# Editing an antibody against a thioredoxin

The binder, an antibody Fv, covers a patch of helices, strand and loops on thioredoxin from *Mycoplasmopsis felifaucium*. This surface mixes isoleucines and aromatic rings with several acidic side chains and an arginine.

Target sequence: MKLLPWKDVERFIKHSENNKDVFFVFFTVENNQICKIMKRIMYSVENKYKDRQDILFYEVNAIESGLYMQPGTEYQLLEVPTFCVIQNKKIKYLGHNFYPEEILVDWIDEVCE

Starting antibody: VH: EVQLVESGGGLIQPGGSLRLSCAASGLTLSSDGMSWVRQAPGKGLEWVSVIFTGGETYYADSVKGRFTISRDNSKNTLYLQMNSLRAEDTAVYYCARILLPFESWGQGTLVTVSS VL: DIQMTQSPSSLSASVGDRVTITCQASQDILNLLNWYQQKPGKAPKLLIYDLSTLQTGVPSRFSGSGSGTDFTFTISSLQPEDIATYYCQQLRSLPLTFGQGTRLEIK

In silico complex, binder last:
Amino acid sequence: MKLLPWKDVERFIKHSENNKDVFFVFFTVENNQICKIMKRIMYSVENKYKDRQDILFYEVNAIESGLYMQPGTEYQLLEVPTFCVIQNKKIKYLGHNFYPEEILVDWIDEVCE
Amino acid sequence: EVQLVESGGGLIQPGGSLRLSCAASGLTLSSDGMSWVRQAPGKGLEWVSVIFTGGETYYADSVKGRFTISRDNSKNTLYLQMNSLRAEDTAVYYCARILLPFESWGQGTLVTVSS
Amino acid sequence: DIQMTQSPSSLSASVGDRVTITCQASQDILNLLNWYQQKPGKAPKLLIYDLSTLQTGVPSRFSGSGSGTDFTFTISSLQPEDIATYYCQQLRSLPLTFGQGTRLEIK
């Protein structure tokens, strides 16, 4: 999973020509225990979709993004990690803290045809 | 200080319905995944259901279709609606925050299903 | 479903003994394993999460190890207050299955 600046990930989402493309964004901070644990799950999730070019995974530093602890933003990054599934420039699923692998896979599968 | 307090247990006949409540203080229930875990007398722990921060719900196969987990964020209360109760549902029911790394359990409430 | 098999189902040991409890998962769980202690009449208490990390306030005599599908819980020097039933739990996928438990008694 690539760690990229938020402005780059946001640009990729906005410039997507295919409205079926799925963006899974994983917002983290450094030295956070749950982020470290969830990164292992996220590598497993990403690997399940390694043959899919229409499902894209990005890690974003929540502090660098400028969204962290900013109430009223659509990403609601008051907690980390935050998981966000975006399709057609809209947030389809949003969650925080710990999620089992099956749930994250279900989110992706639900938005895929 | 985190407290989870279950209520609503009791004796019910097979086929009956019961609603368990879990009042939370010291934590916001919508901030983390919340579970029901049960333990039949003299037996081990069995995970029953979970509701996640996004509102998604999941159930053990043994209760799927009969039990419904929900929460009321304005009351900071978790619920378990139990329908079509069976003798094998007899257990102490715990409200629990068991998704890493934070951990909290209520004291449990006993449900006895007996004719 | 991921099955969690604990061994032994019960054991007796003397104060000061090294106690070992094993847990085997039916498939890889990415080391997402918790260990719980439950004393009679009480709710379970988390001792160890994420395989080997001690929960705050848990004595250092408790430890967890293993990988893949084979995991071990150890009490290095058994104390009288350790009488309890111990459970492992996997957190990789739903259902979030527990082992069947190991009842520990002090002789």

Every structure and binding effect here is computed, and none is measured. H: and L: mark the antibody's heavy and light chains, and unprefixed residues belong to the target. Numbering is sequential along each chain. Each design is made from, and compared with, the best so far, called the incumbent.

## H:Leu99Phe

Q: H:Leu99 in CDR-H3 rests against Phe98. Is the H:Leu99Phe design expected to keep, gain or lose binding?

A: It is expected to keep it, and the starting antibody remains the incumbent. Phenylalanine meets the same target ring, suggesting that leucine already supplies enough hydrophobic surface.

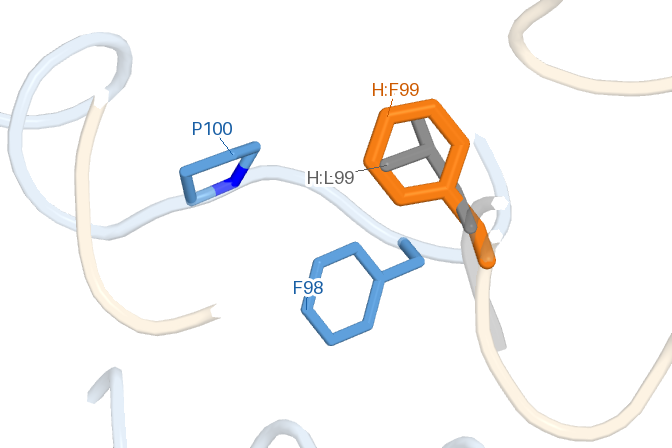
H:Leu99Phe beside Phe98 and Pro100, with the old side chain gray, the new one orange and target residues blue. Throughout, dashed lines are the polar contacts of just the one model drawn; the text counts only contacts that most of the models share.

## L:Asp50Asn

Q: L:Asp50 in CDR-L2 lies against Ile37 and forms a salt bridge with Arg40. What is the predicted binding consequence of L:Asp50Asn?

A: None, so the incumbent stays. Asparagine keeps the Ile37 contact and hydrogen-bonds to Arg40, which may compensate for the lost charge pair.

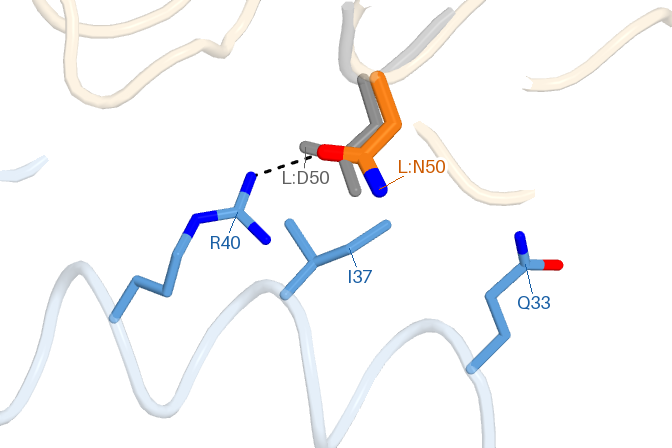
L:Asp50Asn with Gln33, Ile37 and Arg40.

## H:Pro101Glu

Q: H:Pro101 in CDR-H3 sits against Ile34. Does H:Pro101Glu make this a better binder?

A: No, it is predicted to be no different, and proline stays. Glutamate only grazes Gln33 and Ile34, so the proline's closer fit appears dispensable.

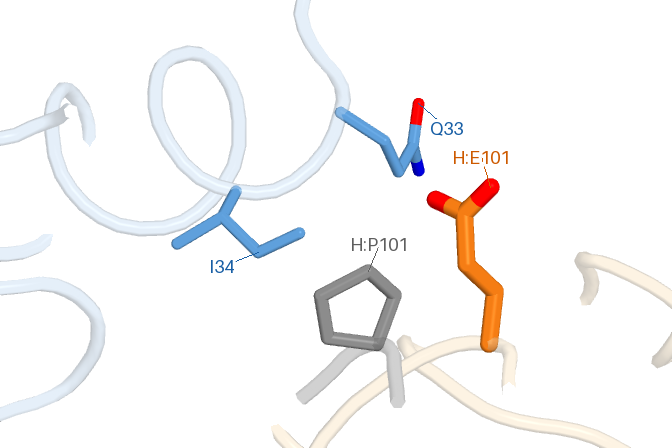
H:Pro101Glu near Gln33 and Ile34, with the old binder superimposed on the new pose.

## L:Asn31Thr

Q: L:Asn31 in CDR-L1 just reaches Arg40. Briefly, how does L:Asn31Thr change binding?

A: It leaves predicted binding as is and is not adopted. Threonine hydrogen-bonds to Arg40, but the backbone of L:Leu30 loses its own bond to that residue. The two changes may cancel.

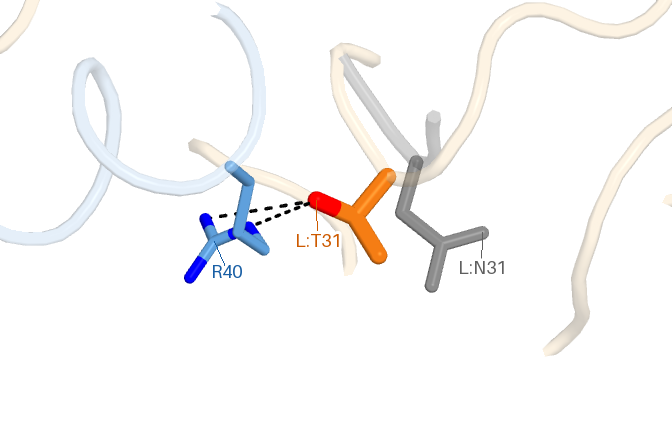
L:Asn31Thr beside Arg40.

## L:Tyr49Phe

Q: The framework residue L:Tyr49 brushes Gln33 and Ile37. Would you expect L:Tyr49Phe to give a better or a worse binder?

A: Neither; it is modelled as comparable, and tyrosine stays. Without its hydroxyl, the ring settles more closely against both residues, apparently to little effect.

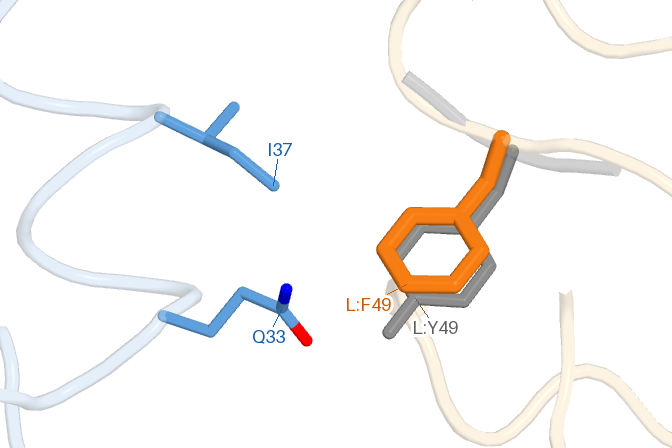
L:Tyr49Phe with Gln33 and Ile37.

## H:Ser31Arg and H:Asp32His

Q: In CDR-H1, H:Ser31 hydrogen-bonds to Glu79 and, through its backbone, to Asn97, which H:Asp32 touches lightly. With H:Ser31Arg and H:Asp32His together, is the design expected to keep, gain or lose binding?

A: It is expected to gain binding, and both edits enter the incumbent. Arginine lies along Glu79 and forms a salt bridge with it, while the backbone bond persists. Histidine still only skims Asn97. Adding a positive charge and removing a negative one plausibly suits this acidic spot, but neither edit can be credited alone.

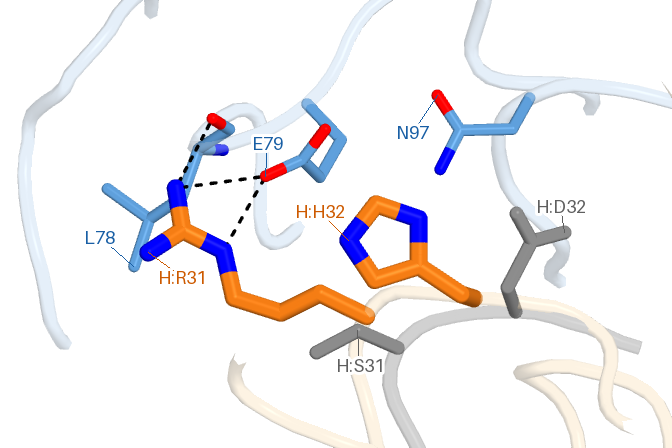
H:Ser31Arg and H:Asp32His with Leu78, Glu79 and Asn97.

## H:Glu56Asp

Q: In the incumbent, H:Glu56 of CDR-H2 lies against Tyr99 and Trp107 and hydrogen-bonds to both. What verdict describes the predicted effect of H:Glu56Asp on binding?

A: None, and glutamate is retained. The shorter aspartate loses those bonds and makes only glancing contact with Tyr99, Ile103 and Trp107. The contacts do not explain why this is tolerated.

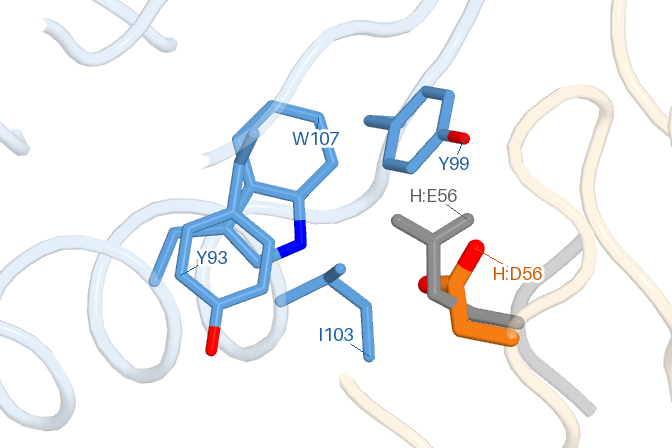
H:Glu56Asp among Tyr93, Tyr99, Ile103 and Trp107.

## L:Asn31Gly

Q: L:Asn31 in CDR-L1 still has only marginal contact with Arg40. Does L:Asn31Gly make the antibody a better binder?

A: No, its computed binding is much the same, and the incumbent stands. Glycine also scarcely reaches Arg40. Together with the threonine result, this suggests that the side chain here matters little.

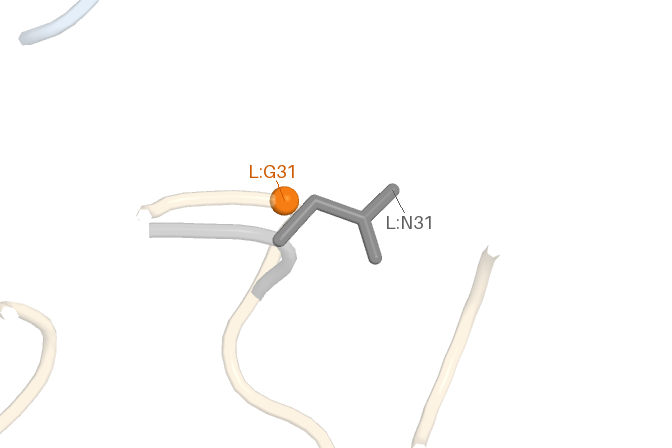
L:Asn31Gly, with no target residue near enough to be drawn.

## H:Tyr58Arg

Q: H:Tyr58 in CDR-H2 leans on Ile103. How does H:Tyr58Arg change binding?

A: It boosts predicted binding, and this design becomes the incumbent. Arginine keeps the Ile103 contact and forms a salt bridge with Asp106, while L:Leu94 gains packing against Glu102. A long side chain with a positive tip suits a hydrophobic residue beside an acid, although the benefit could also come from removing tyrosine.

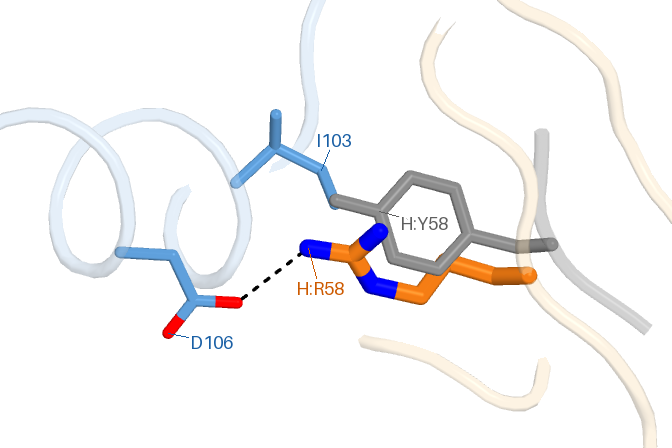
H:Tyr58Arg with Ile103 and Asp106.

## H:Arg31Lys and L:Arg92Met

Q: H:Arg31 in CDR-H1 forms a salt bridge with Glu79, as L:Arg92 in CDR-L3 does with Glu101. Do H:Arg31Lys and L:Arg92Met together give a better or a worse binder?

A: Neither; predicted binding stays comparable, and both arginines remain. Lysine preserves the packing against Glu79 and the backbone bond to Asn97, while methionine merely brushes Pro100 and Glu101. Both salt bridges disappear, so neither seems essential.

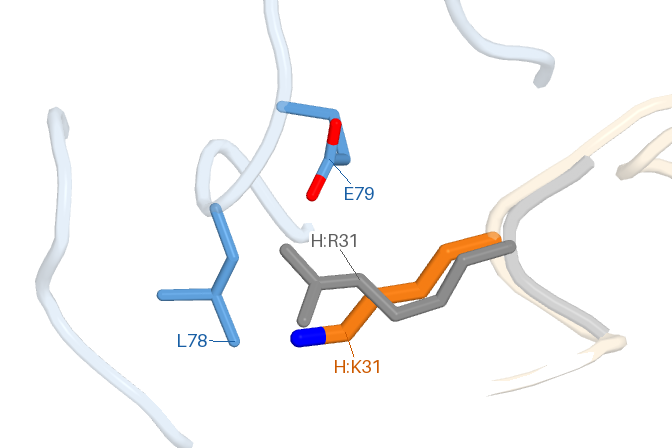
H:Arg31Lys beside Leu78 and Glu79.

## L:Tyr49Val and L:Arg92Lys

Q: L:Tyr49 in the framework grazes Gln33, and L:Arg92 in CDR-L3 pairs with Glu101. Should a design with L:Tyr49Val and L:Arg92Lys keep, gain or lose binding?

A: It is predicted to keep it, and neither edit is carried forward. Valine stays in faint contact with Gln33. Lysine skims Pro100 and Glu101 without forming a salt bridge, again suggesting that this charge pair is optional.

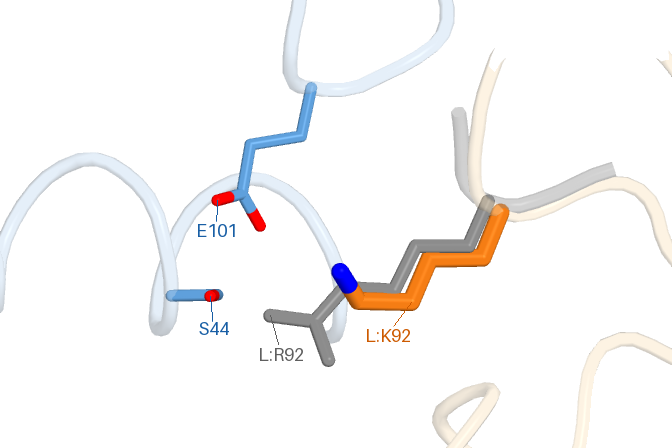
L:Arg92Lys with Ser44 and Glu101.

## L:Leu94Asn

Q: L:Leu94 in CDR-L3 rests on Glu102 and Ile103, and its backbone hydrogen-bonds to Glu102. What binding consequence is expected from L:Leu94Asn?

A: None, so leucine stays. Asparagine gives up the packing but hydrogen-bonds to Glu102, which also gains a salt bridge from H:Arg58. These polar contacts may offset the loss.

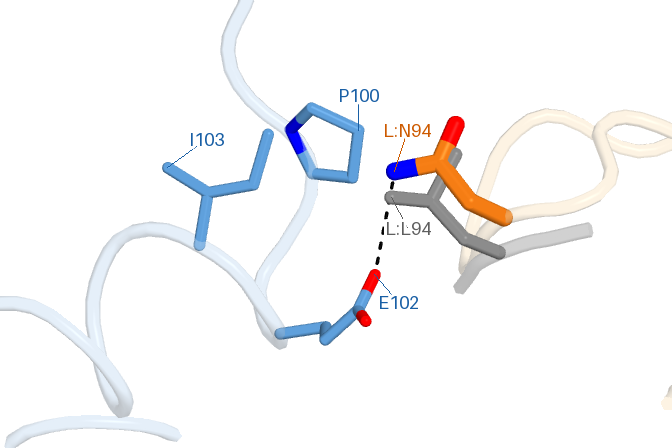
L:Leu94Asn near Pro100, Glu102 and Ile103.

## L:Leu96Tyr

Q: L:Leu96 in CDR-L3 has no lasting contact with the target. Does L:Leu96Tyr make this a better binder?

A: Yes, it is predicted to, and the edit joins the incumbent. Tyrosine lightly touches Phe98 and Pro100. Elsewhere, H:Glu56 comes to rest on Ile103, and H:Thr53 loses a hydrogen bond to Tyr99. The larger side chain may fill space or shift the fit, but such faint contacts do not settle the cause.

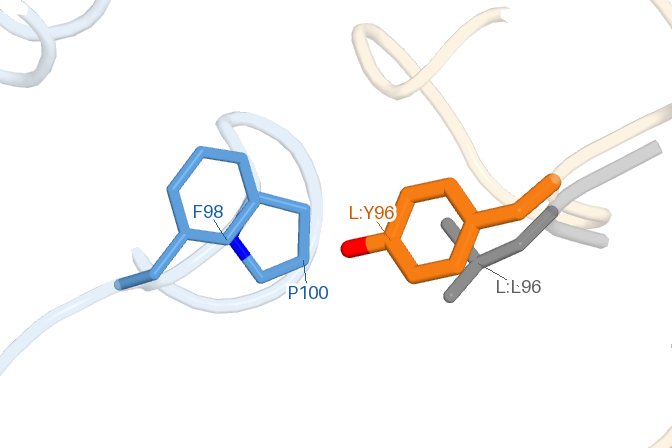
L:Leu96Tyr with Phe98 and Pro100.

## H:Thr53Gln

Q: H:Thr53 in CDR-H2 sits against His96 and hydrogen-bonds to its backbone. How, in short, does H:Thr53Gln change binding?

A: It erodes predicted binding, so the incumbent keeps threonine. Glutamine retains the bond to His96 but packs against Tyr99 instead, hydrogen-bonding to it too. L:Ser93 gains a bond to Glu102, and L:Tyr96 closes on Pro100. However, H:Arg31 loses its packing against Glu79 and its backbone bond to Asn97, and H:Glu56 loses its bond to Tyr99. The longer side chain may disturb neighboring heavy-chain contacts that are worth more than the new ones.

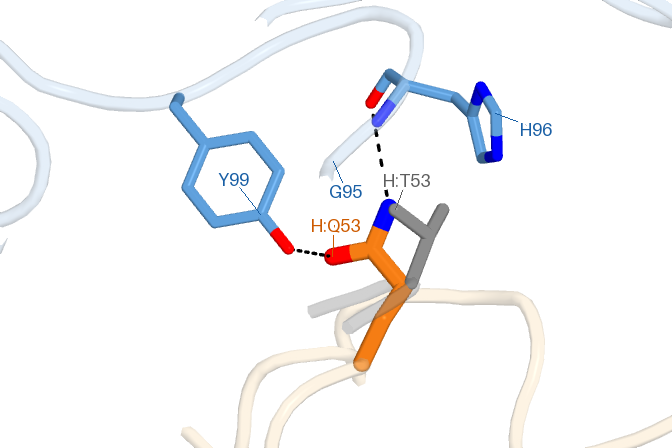
H:Thr53Gln with Gly95, His96 and Tyr99.

## H:Arg58Asn

Q: H:Arg58 in CDR-H2 lies on Ile103 and pairs with Asp106. Would you judge that H:Arg58Asn gives a better or a worse binder?

A: Neither; computed binding stays comparable, and arginine remains. Asparagine makes no persistent target contact, while L:Tyr49 settles against Gln33. The earlier gain at this position may therefore owe more to replacing tyrosine than to the salt bridge.

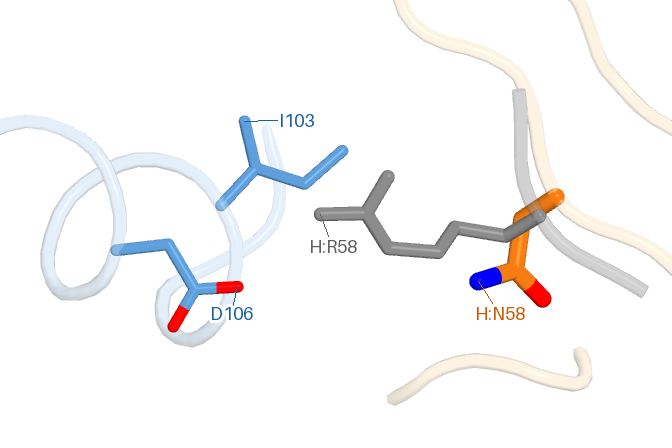
H:Arg58Asn with Ile103 and Asp106.

## What this target wants from a binder

The best design combines H:Ser31Arg, H:Asp32His, H:Tyr58Arg and L:Leu96Tyr. It is predicted to bind far better than the starting antibody, and its interface is modelled with confidence.

Final antibody: VH: EVQLVESGGGLIQPGGSLRLSCAASGLTLSRHGMSWVRQAPGKGLEWVSVIFTGGETRYADSVKGRFTISRDNSKNTLYLQMNSLRAEDTAVYYCARILLPFESWGQGTLVTVSS VL: DIQMTQSPSSLSASVGDRVTITCQASQDILNLLNWYQQKPGKAPKLLIYDLSTLQTGVPSRFSGSGSGTDFTFTISSLQPEDIATYYCQQLRSLPYTFGQGTRLEIK

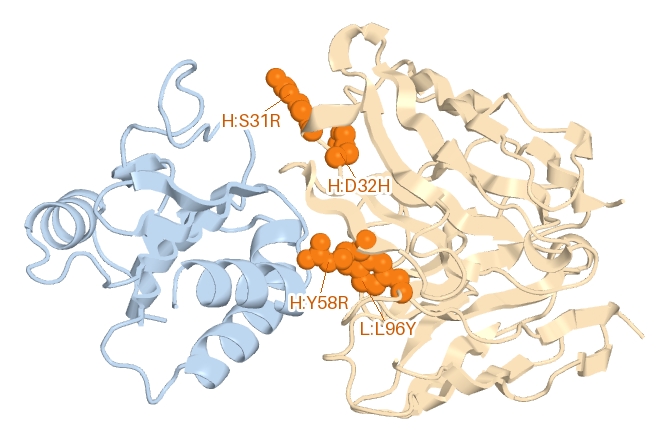
The final complex, with the target pale blue, the binder pale orange and side chains that differ from the start as orange spheres.

The predictions favor hydrophobic cover for the target's nonpolar surface. H:Leu99 and H:Leu100 meet Phe98, H:Phe52 spans Tyr99, Pro100 and Ile103, and L:Leu30 and L:Leu32 cover Ile41. Of these binder residues, only H:Leu99 is varied, and phenylalanine serves about as well.

Around that core, the predictions favor H:Arg31 together with H:His32 near Glu79 and Asn97, an aromatic L:Tyr96 near Phe98, and a compact H:Thr53 against His96. At H:58, they favor arginine over tyrosine, with asparagine comparable to arginine.

The edit to avoid is glutamine at H:53, which lowers predicted binding despite its new contacts. The predictions also give little reason to chase individual salt bridges, since those to Arg40, Glu79, Glu101 and Asp106 each disappear in some design without a clear cost.